Biochemist: The target is a DUF3168 domain-containing protein from Bacteroidota.

Target sequence: MKDIISNIQHIIATNSNIKYVDEDWGQLDDYSPNFPVQWPCCLIDITGGQFSNIGMDRSAKPQNRQEGDLAITLRVANLRLTNTSALAPIRQKDHVRSLHPLIEEIHQLIHGTSPVENGGKLMRSAFRRIRRDDGVQEYQIMYTMGVHNV

Starting minibinder: HHHHHLEGLSPEERREYRRNLRDIKRGIFLMQALKQRKQEAGKDTAGAEVLLKLFASLYEKLITGESTNDAVAKELKVVSKAAAEAIRRHLNQ

None of these binders has been made or assayed, so every structure and outcome is a computed prediction.

The first step changes Phe29 to His in the binder's first helix. The phenyl ring lies against the target's Leu28, Tyr31, Trp39, Asp134 and Val136. What happens?

Structural biologist: The design ranks better and becomes the template, the base for further changes. His29 keeps most of those neighbours, trades Trp39 for Phe35, and hydrogen bonds to Asp134 and the Leu28 backbone. This pocket probably rewards a side chain that can donate hydrogen bonds as well as fill space.

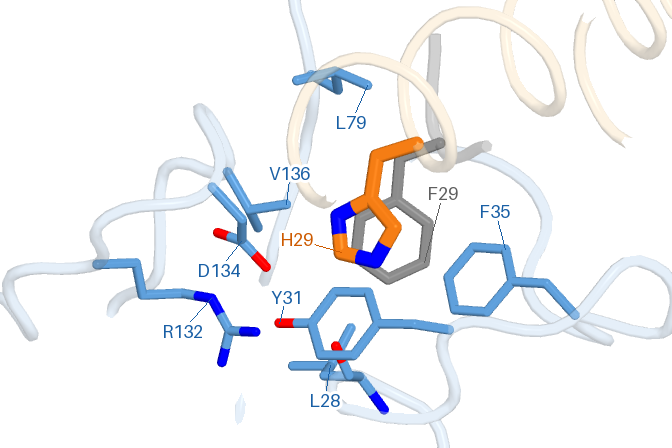
Phe29 to His, with the old side chain gray, the new one orange, and target residues including Leu28, Tyr31 and Asp134 blue. Each close-up shows one of several predicted models, with close polar atoms joined by dashes; the text follows the consensus of the predictions, so the two can differ.

Biochemist: In the same helix, Asp23 only grazes the target's Ser85. How does Asp23 to Arg fare?

Structural biologist: It ranks worse and is dropped. Arg23 finds no lasting partner, and the binder's His29 loses the target's Phe35. The local contacts offer no clear explanation.

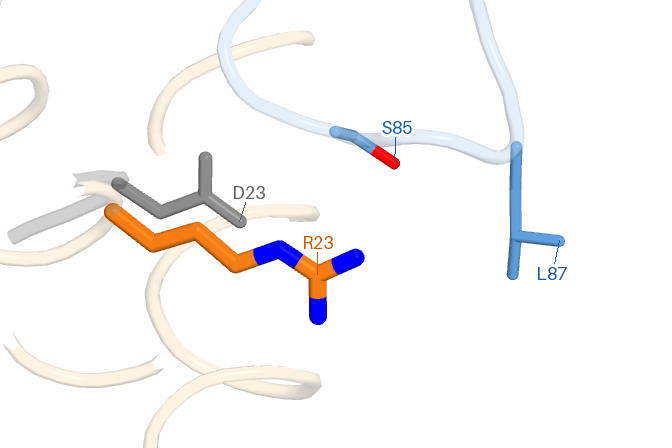
Asp23 to Arg, with target Ser85 and Leu87.

Biochemist: Binder Gln32 rests on the target's Phe35 and hydrogen bonds to its backbone. What about Gln32 to Arg?

Structural biologist: That is predicted to stabilize the complex, giving a new template. Arg32 lies along the target's Tyr31 and Phe35 and bonds to the backbone of its Asp30 and Ser32. The longer reach into this loop may be what helps. Elsewhere, binder Glu40 gains a salt bridge to target Lys19.

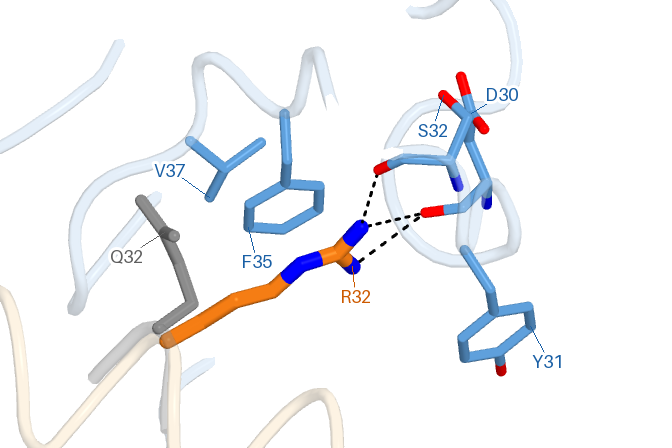
Gln32 to Arg, with target Asp30, Tyr31, Ser32 and Phe35.

Biochemist: Now His29 to Arg, Leu30 to Glu and Arg32 to Gln, together. His29 sits in its pocket, Leu30 touches the target's Leu81 and Thr84, and Arg32 holds the loop you just described.

Structural biologist: The combination is superior by the score, and all of it is carried forward. The binder shifts its position. Arg29 keeps the pocket contacts, forms a salt bridge with the target's Asp134, and bonds to the backbone of its Leu28 and Asp30, though it comes near the like charge of Arg132. Glu30 still touches target Leu81, and the restored Gln32 now bonds to the target's Trp39 and Val37 backbone.

Arginine plausibly suits the pocket, with a stem for the hydrophobic walls and a charged tip for the acid, but the credit can't be assigned to any one change.

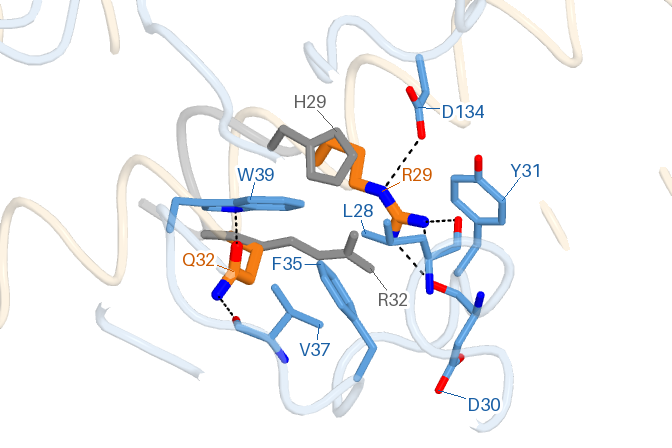
His29 to Arg and Arg32 to Gln, with target Leu28, Asp30, Val37, Trp39 and Asp134.

Biochemist: Further along the first helix, Gln36 lies against the target's Gln38 and Trp39 and bonds to the Trp39 backbone. And Gln36 to Leu?

Structural biologist: The change is predicted to be harmful, so glutamine stays. Leu36 merely brushes the target's Trp39 and Leu79, and binder Arg29 loses Trp39 as well. Leucine has no group to make the backbone hydrogen bond, which is the likely cost.

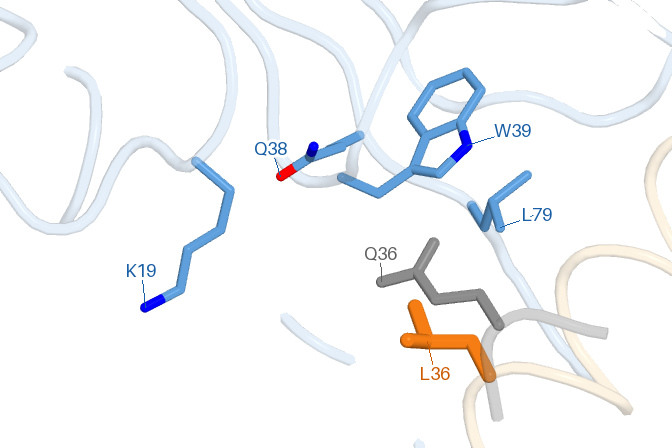
Gln36 to Leu, with target Gln38, Trp39 and Leu79.

Biochemist: In the binder's third helix, Ile87 touches the target's Leu81. Does Ile87 to Leu matter?

Structural biologist: The ranking hardly moves, and the template stands. Leu87 makes the same contact, so either hydrophobic shape seems to serve.

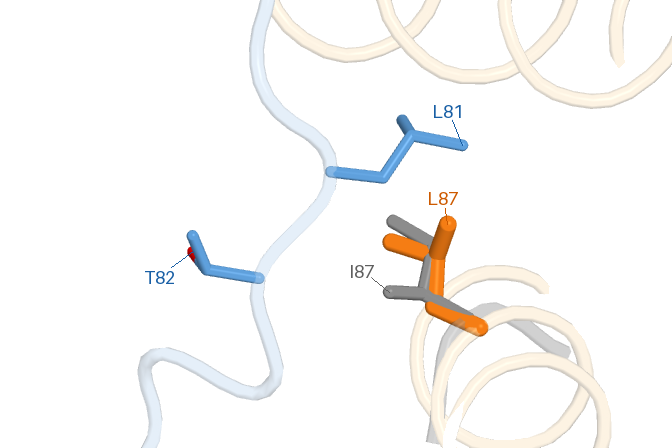
Ile87 to Leu, with target Leu81 and Thr82.

Biochemist: Its neighbour Arg88 leans on the target's Asn83. What does Arg88 to Lys do?

Structural biologist: It is predicted to be harmless, though there is no gain to keep. Lys88 also reaches Asn83, suggesting that another long, basic side chain is sufficient.

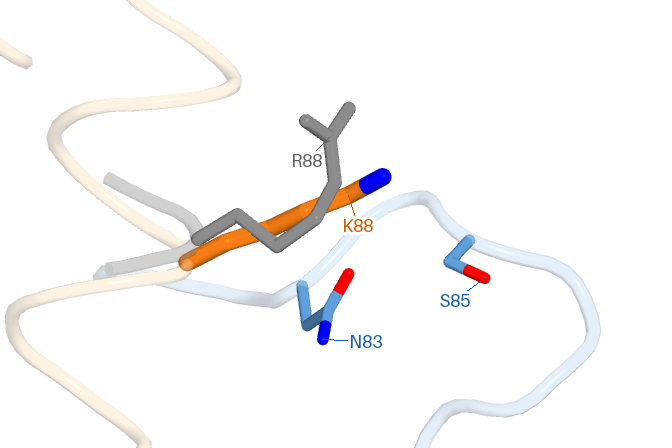
Arg88 to Lys, with target Asn83 and Ser85.

Biochemist: Back in the first helix, Glu40 has its salt bridge with the target's Lys19. Suppose we change Glu40 to Lys.

Structural biologist: The result is inferior by the score and is set aside. Lys40 puts a positive charge beside Lys19, the binder moves, and its Gln32 loses the bonds to target Val37 and Trp39. Repulsion is the probable cause.

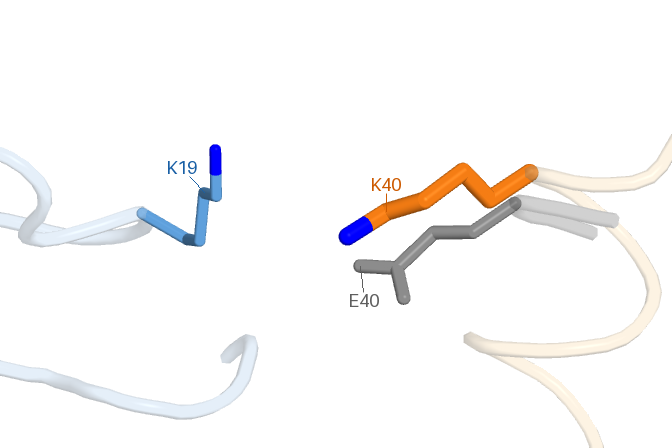
Glu40 to Lys, with target Lys19.

Biochemist: Binder Arg37 forms a salt bridge with the target's Asp94 and bonds to its Leu79 backbone. How does Arg37 to Glu come out?

Structural biologist: About level with the template, which is retained. Glu37 gives up both interactions and settles against target Leu81. The contacts don't explain why this costs so little, but the salt bridge appears dispensable.

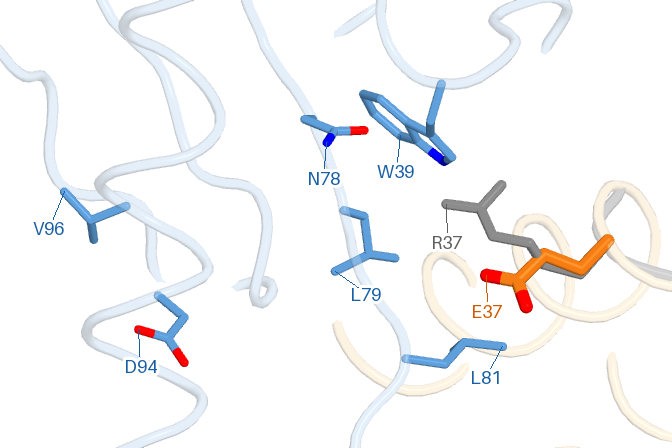
Arg37 to Glu, with target Leu79, Leu81 and Asp94.

Biochemist: The next step combines Arg22 to Ala, Gln36 to Glu and Leu91 to Tyr. Arg22 touches the target's Asp133, Gln36 holds its Trp39 backbone, and Leu91, in the third helix, nestles among its Leu81, Thr82, Asn83 and Asp94.

Structural biologist: Together they are predicted to destabilize the complex, and none is kept. Ala22 still meets Asp133. Glu36 pairs with target Lys19 but lets go of Trp39, while Tyr91 retains only Leu81. Losing the Trp39 backbone bond would fit the result with Leu36, although the tyrosine or the alanine could also contribute.

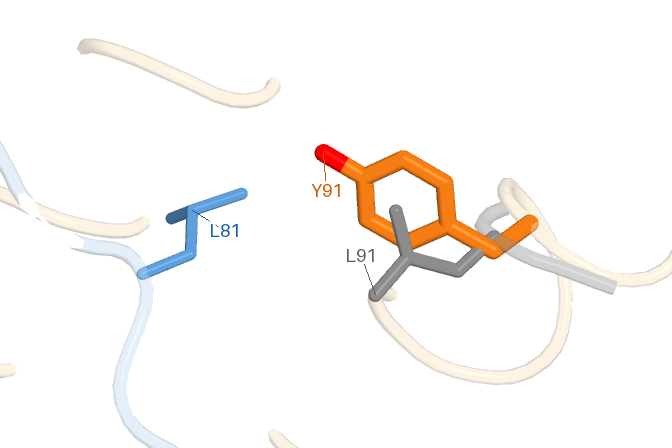
Leu91 to Tyr beside target Leu81, with the old binder laid onto the new pose.

Biochemist: What about Arg22 to His alone, at that contact with the target's Asp133?

Structural biologist: The two designs are comparable by the score, so Arg22 remains. Histidine touches Asp133 too, as alanine does, so this contact doesn't seem to need arginine.

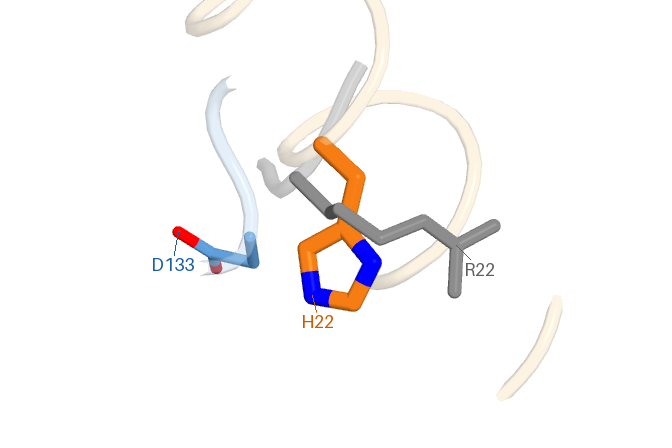
Arg22 to His, with target Asp133.

Biochemist: And Leu91 to Asn, where the leucine meets the target's Leu81, Thr82, Asn83 and Asp94?

Structural biologist: This one ranks worse and is discarded. Asn91 has only faint contact with Thr82 and Asn83, and binder Gln32 loses its bonds to target Val37 and Trp39. Although similar in size to leucine, the polar amide is probably a poor match for this partly hydrophobic spot.

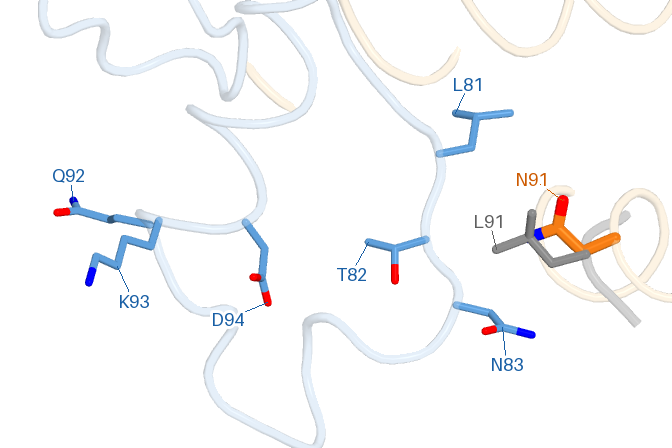
Leu91 to Asn, with target Leu81, Thr82, Asn83 and Asp94.

Biochemist: Now take Arg29 to Tyr, Leu34 to Pro and Arg88 to Ile together. Arg29 fills the pocket by the target's Asp134, Leu34 touches its Leu81, and Arg88 its Asn83.

Structural biologist: That design ranks far worse, leaving the template as it is. Tyr29 keeps the backbone bonds and most pocket contacts but cannot form the salt bridge. Neither Pro34 nor Ile88 holds a steady contact, and the binder shifts. Proline lacks the backbone hydrogen a helix needs, so it may distort the main binding helix, but its effect can't be separated from the others.

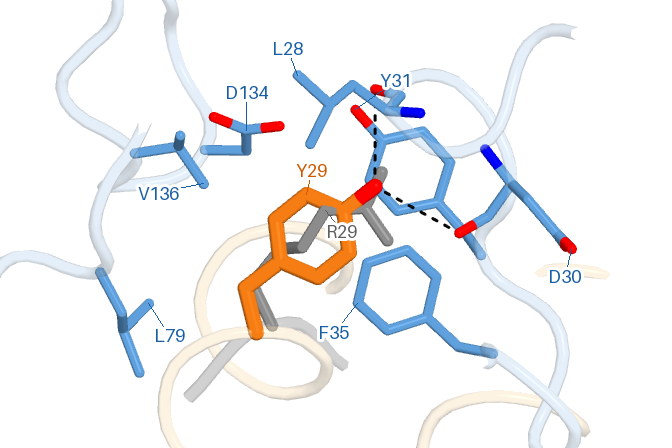
Arg29 to Tyr, with target Leu28, Asp30, Tyr31, Phe35 and Asp134.

Biochemist: Returning to the binder's partner for target Lys19, what does Glu40 to Asp give?

Structural biologist: A predicted tie, so Glu40 stays. The shorter Asp40 still makes the salt bridge. Set beside Lys40, this suggests that charge matters more than length here.

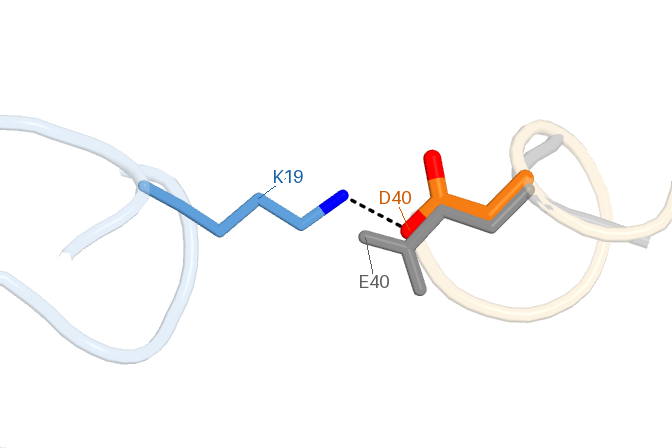
Glu40 to Asp, with target Lys19.

Biochemist: How about Leu91 to Val, again in the patch from the target's Leu81 to Asn83, next to Asp94?

Structural biologist: It is predicted to be harmless, but isn't adopted. Val91 touches only Asn83, and binder Glu40 loses its salt bridge. Since valine is tolerated and asparagine isn't, nonpolar character may count for more than the full set of leucine's contacts.

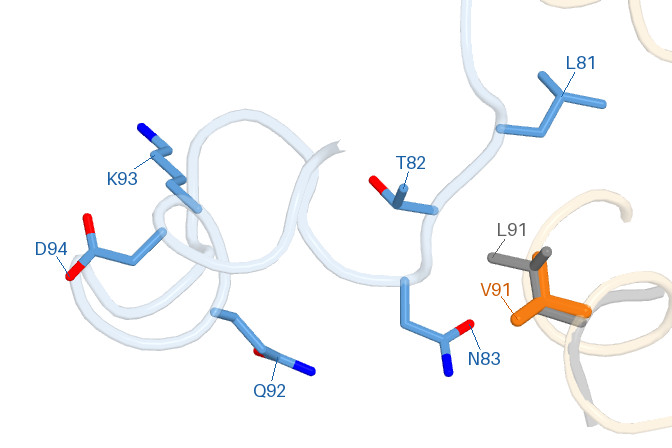
Leu91 to Val, with target Leu81, Thr82, Asn83 and Asp94.

Biochemist: In the first helix, Arg26 lies against the target's Asp134. What follows from Arg26 to Leu?

Structural biologist: The rank is much the same, and the template is unchanged. Leu26 keeps the contact, so the positive charge seems unnecessary. The salt bridge from binder Glu40 again disappears without evident cost.

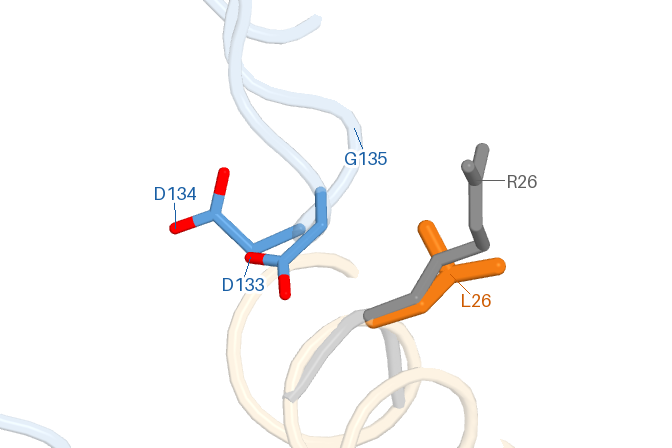
Arg26 to Leu, with target Asp133, Asp134 and Gly135.

Biochemist: In the binder's second helix, Leu52 touches the target's Pro33. And Leu52 to Val?

Structural biologist: It is neutral by the score, so leucine is kept. Val52 still reaches Pro33, where a smaller hydrophobic group apparently suffices. Binder Gln32 trades its bonds to target Val37 and Trp39 for one to the Ser32 backbone, so those particular bonds don't look essential.

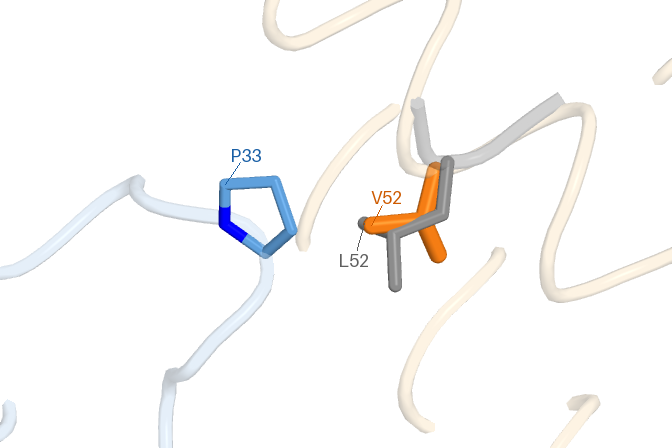
Leu52 to Val, with target Pro33.

Biochemist: Consider Arg26 to Lys, Ile28 to Thr and Glu40 to Thr, all in the first helix. The old residues meet the target's Asp134, Tyr31 and Lys19, respectively.

Structural biologist: The set is predicted to be very harmful and is rejected. Lys26 and Thr28 keep their partners, but Thr40 has none. Binder Arg29 also loses the target's Tyr31, Trp39 and Asp30 backbone. That loosened grip may explain the large drop, perhaps because the smaller, polar Thr28 supports it less well, though none of these changes is isolated.

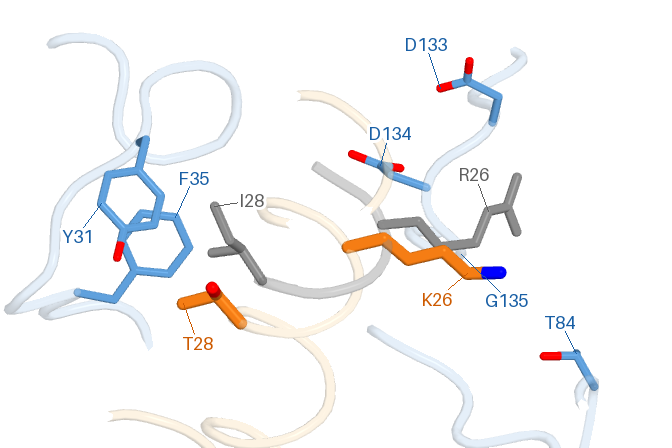
Arg26 to Lys and Ile28 to Thr, with target Tyr31, Phe35 and Asp134.

Biochemist: Which design is best overall?

Structural biologist: The template from the fourth step. It differs from the start by Phe29 to Arg and Leu30 to Glu, ranks far better, and has a confidently predicted interface.

Final sequence: HHHHHLEGLSPEERREYRRNLRDIKRGIREMQALKQRKQEAGKDTAGAEVLLKLFASLYEKLITGESTNDAVAKELKVVSKAAAEAIRRHLNQ

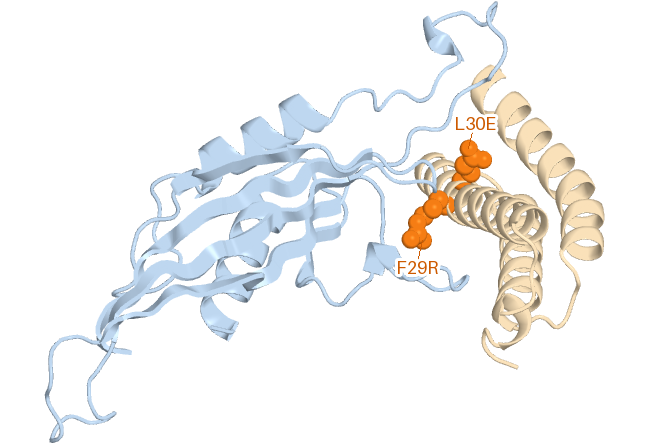
The final complex, with the target pale blue, the binder pale orange, and side chains that differ from the start as orange spheres.

Biochemist: So what does this target want from a binder?

Structural biologist: The predictions favor an interface carried mainly by the first helix. At binder position 29, they favor a hydrogen bond donor that fits among the target's Tyr31, Phe35 and Trp39 and reaches Asp134. Histidine improves on phenylalanine, and the best design has arginine, alongside Glu30 and Gln32. At 36 they favor glutamine, bonded to the target's Trp39 backbone, and at 40 an acid of either length facing its Lys19.

Nonpolar side chains at binder positions 87 and 91 suit the region around target Leu81, as one at 52 suits Pro33. Positions 22, 26, 37 and 88 each tolerate the single substitution tried.

The predictions argue against Arg23, Leu36, Lys40 and Asn91 in the binder. With less certainty, since the evidence comes from combined changes, they also discourage proline within the first helix and changes that loosen Arg29 in its pocket.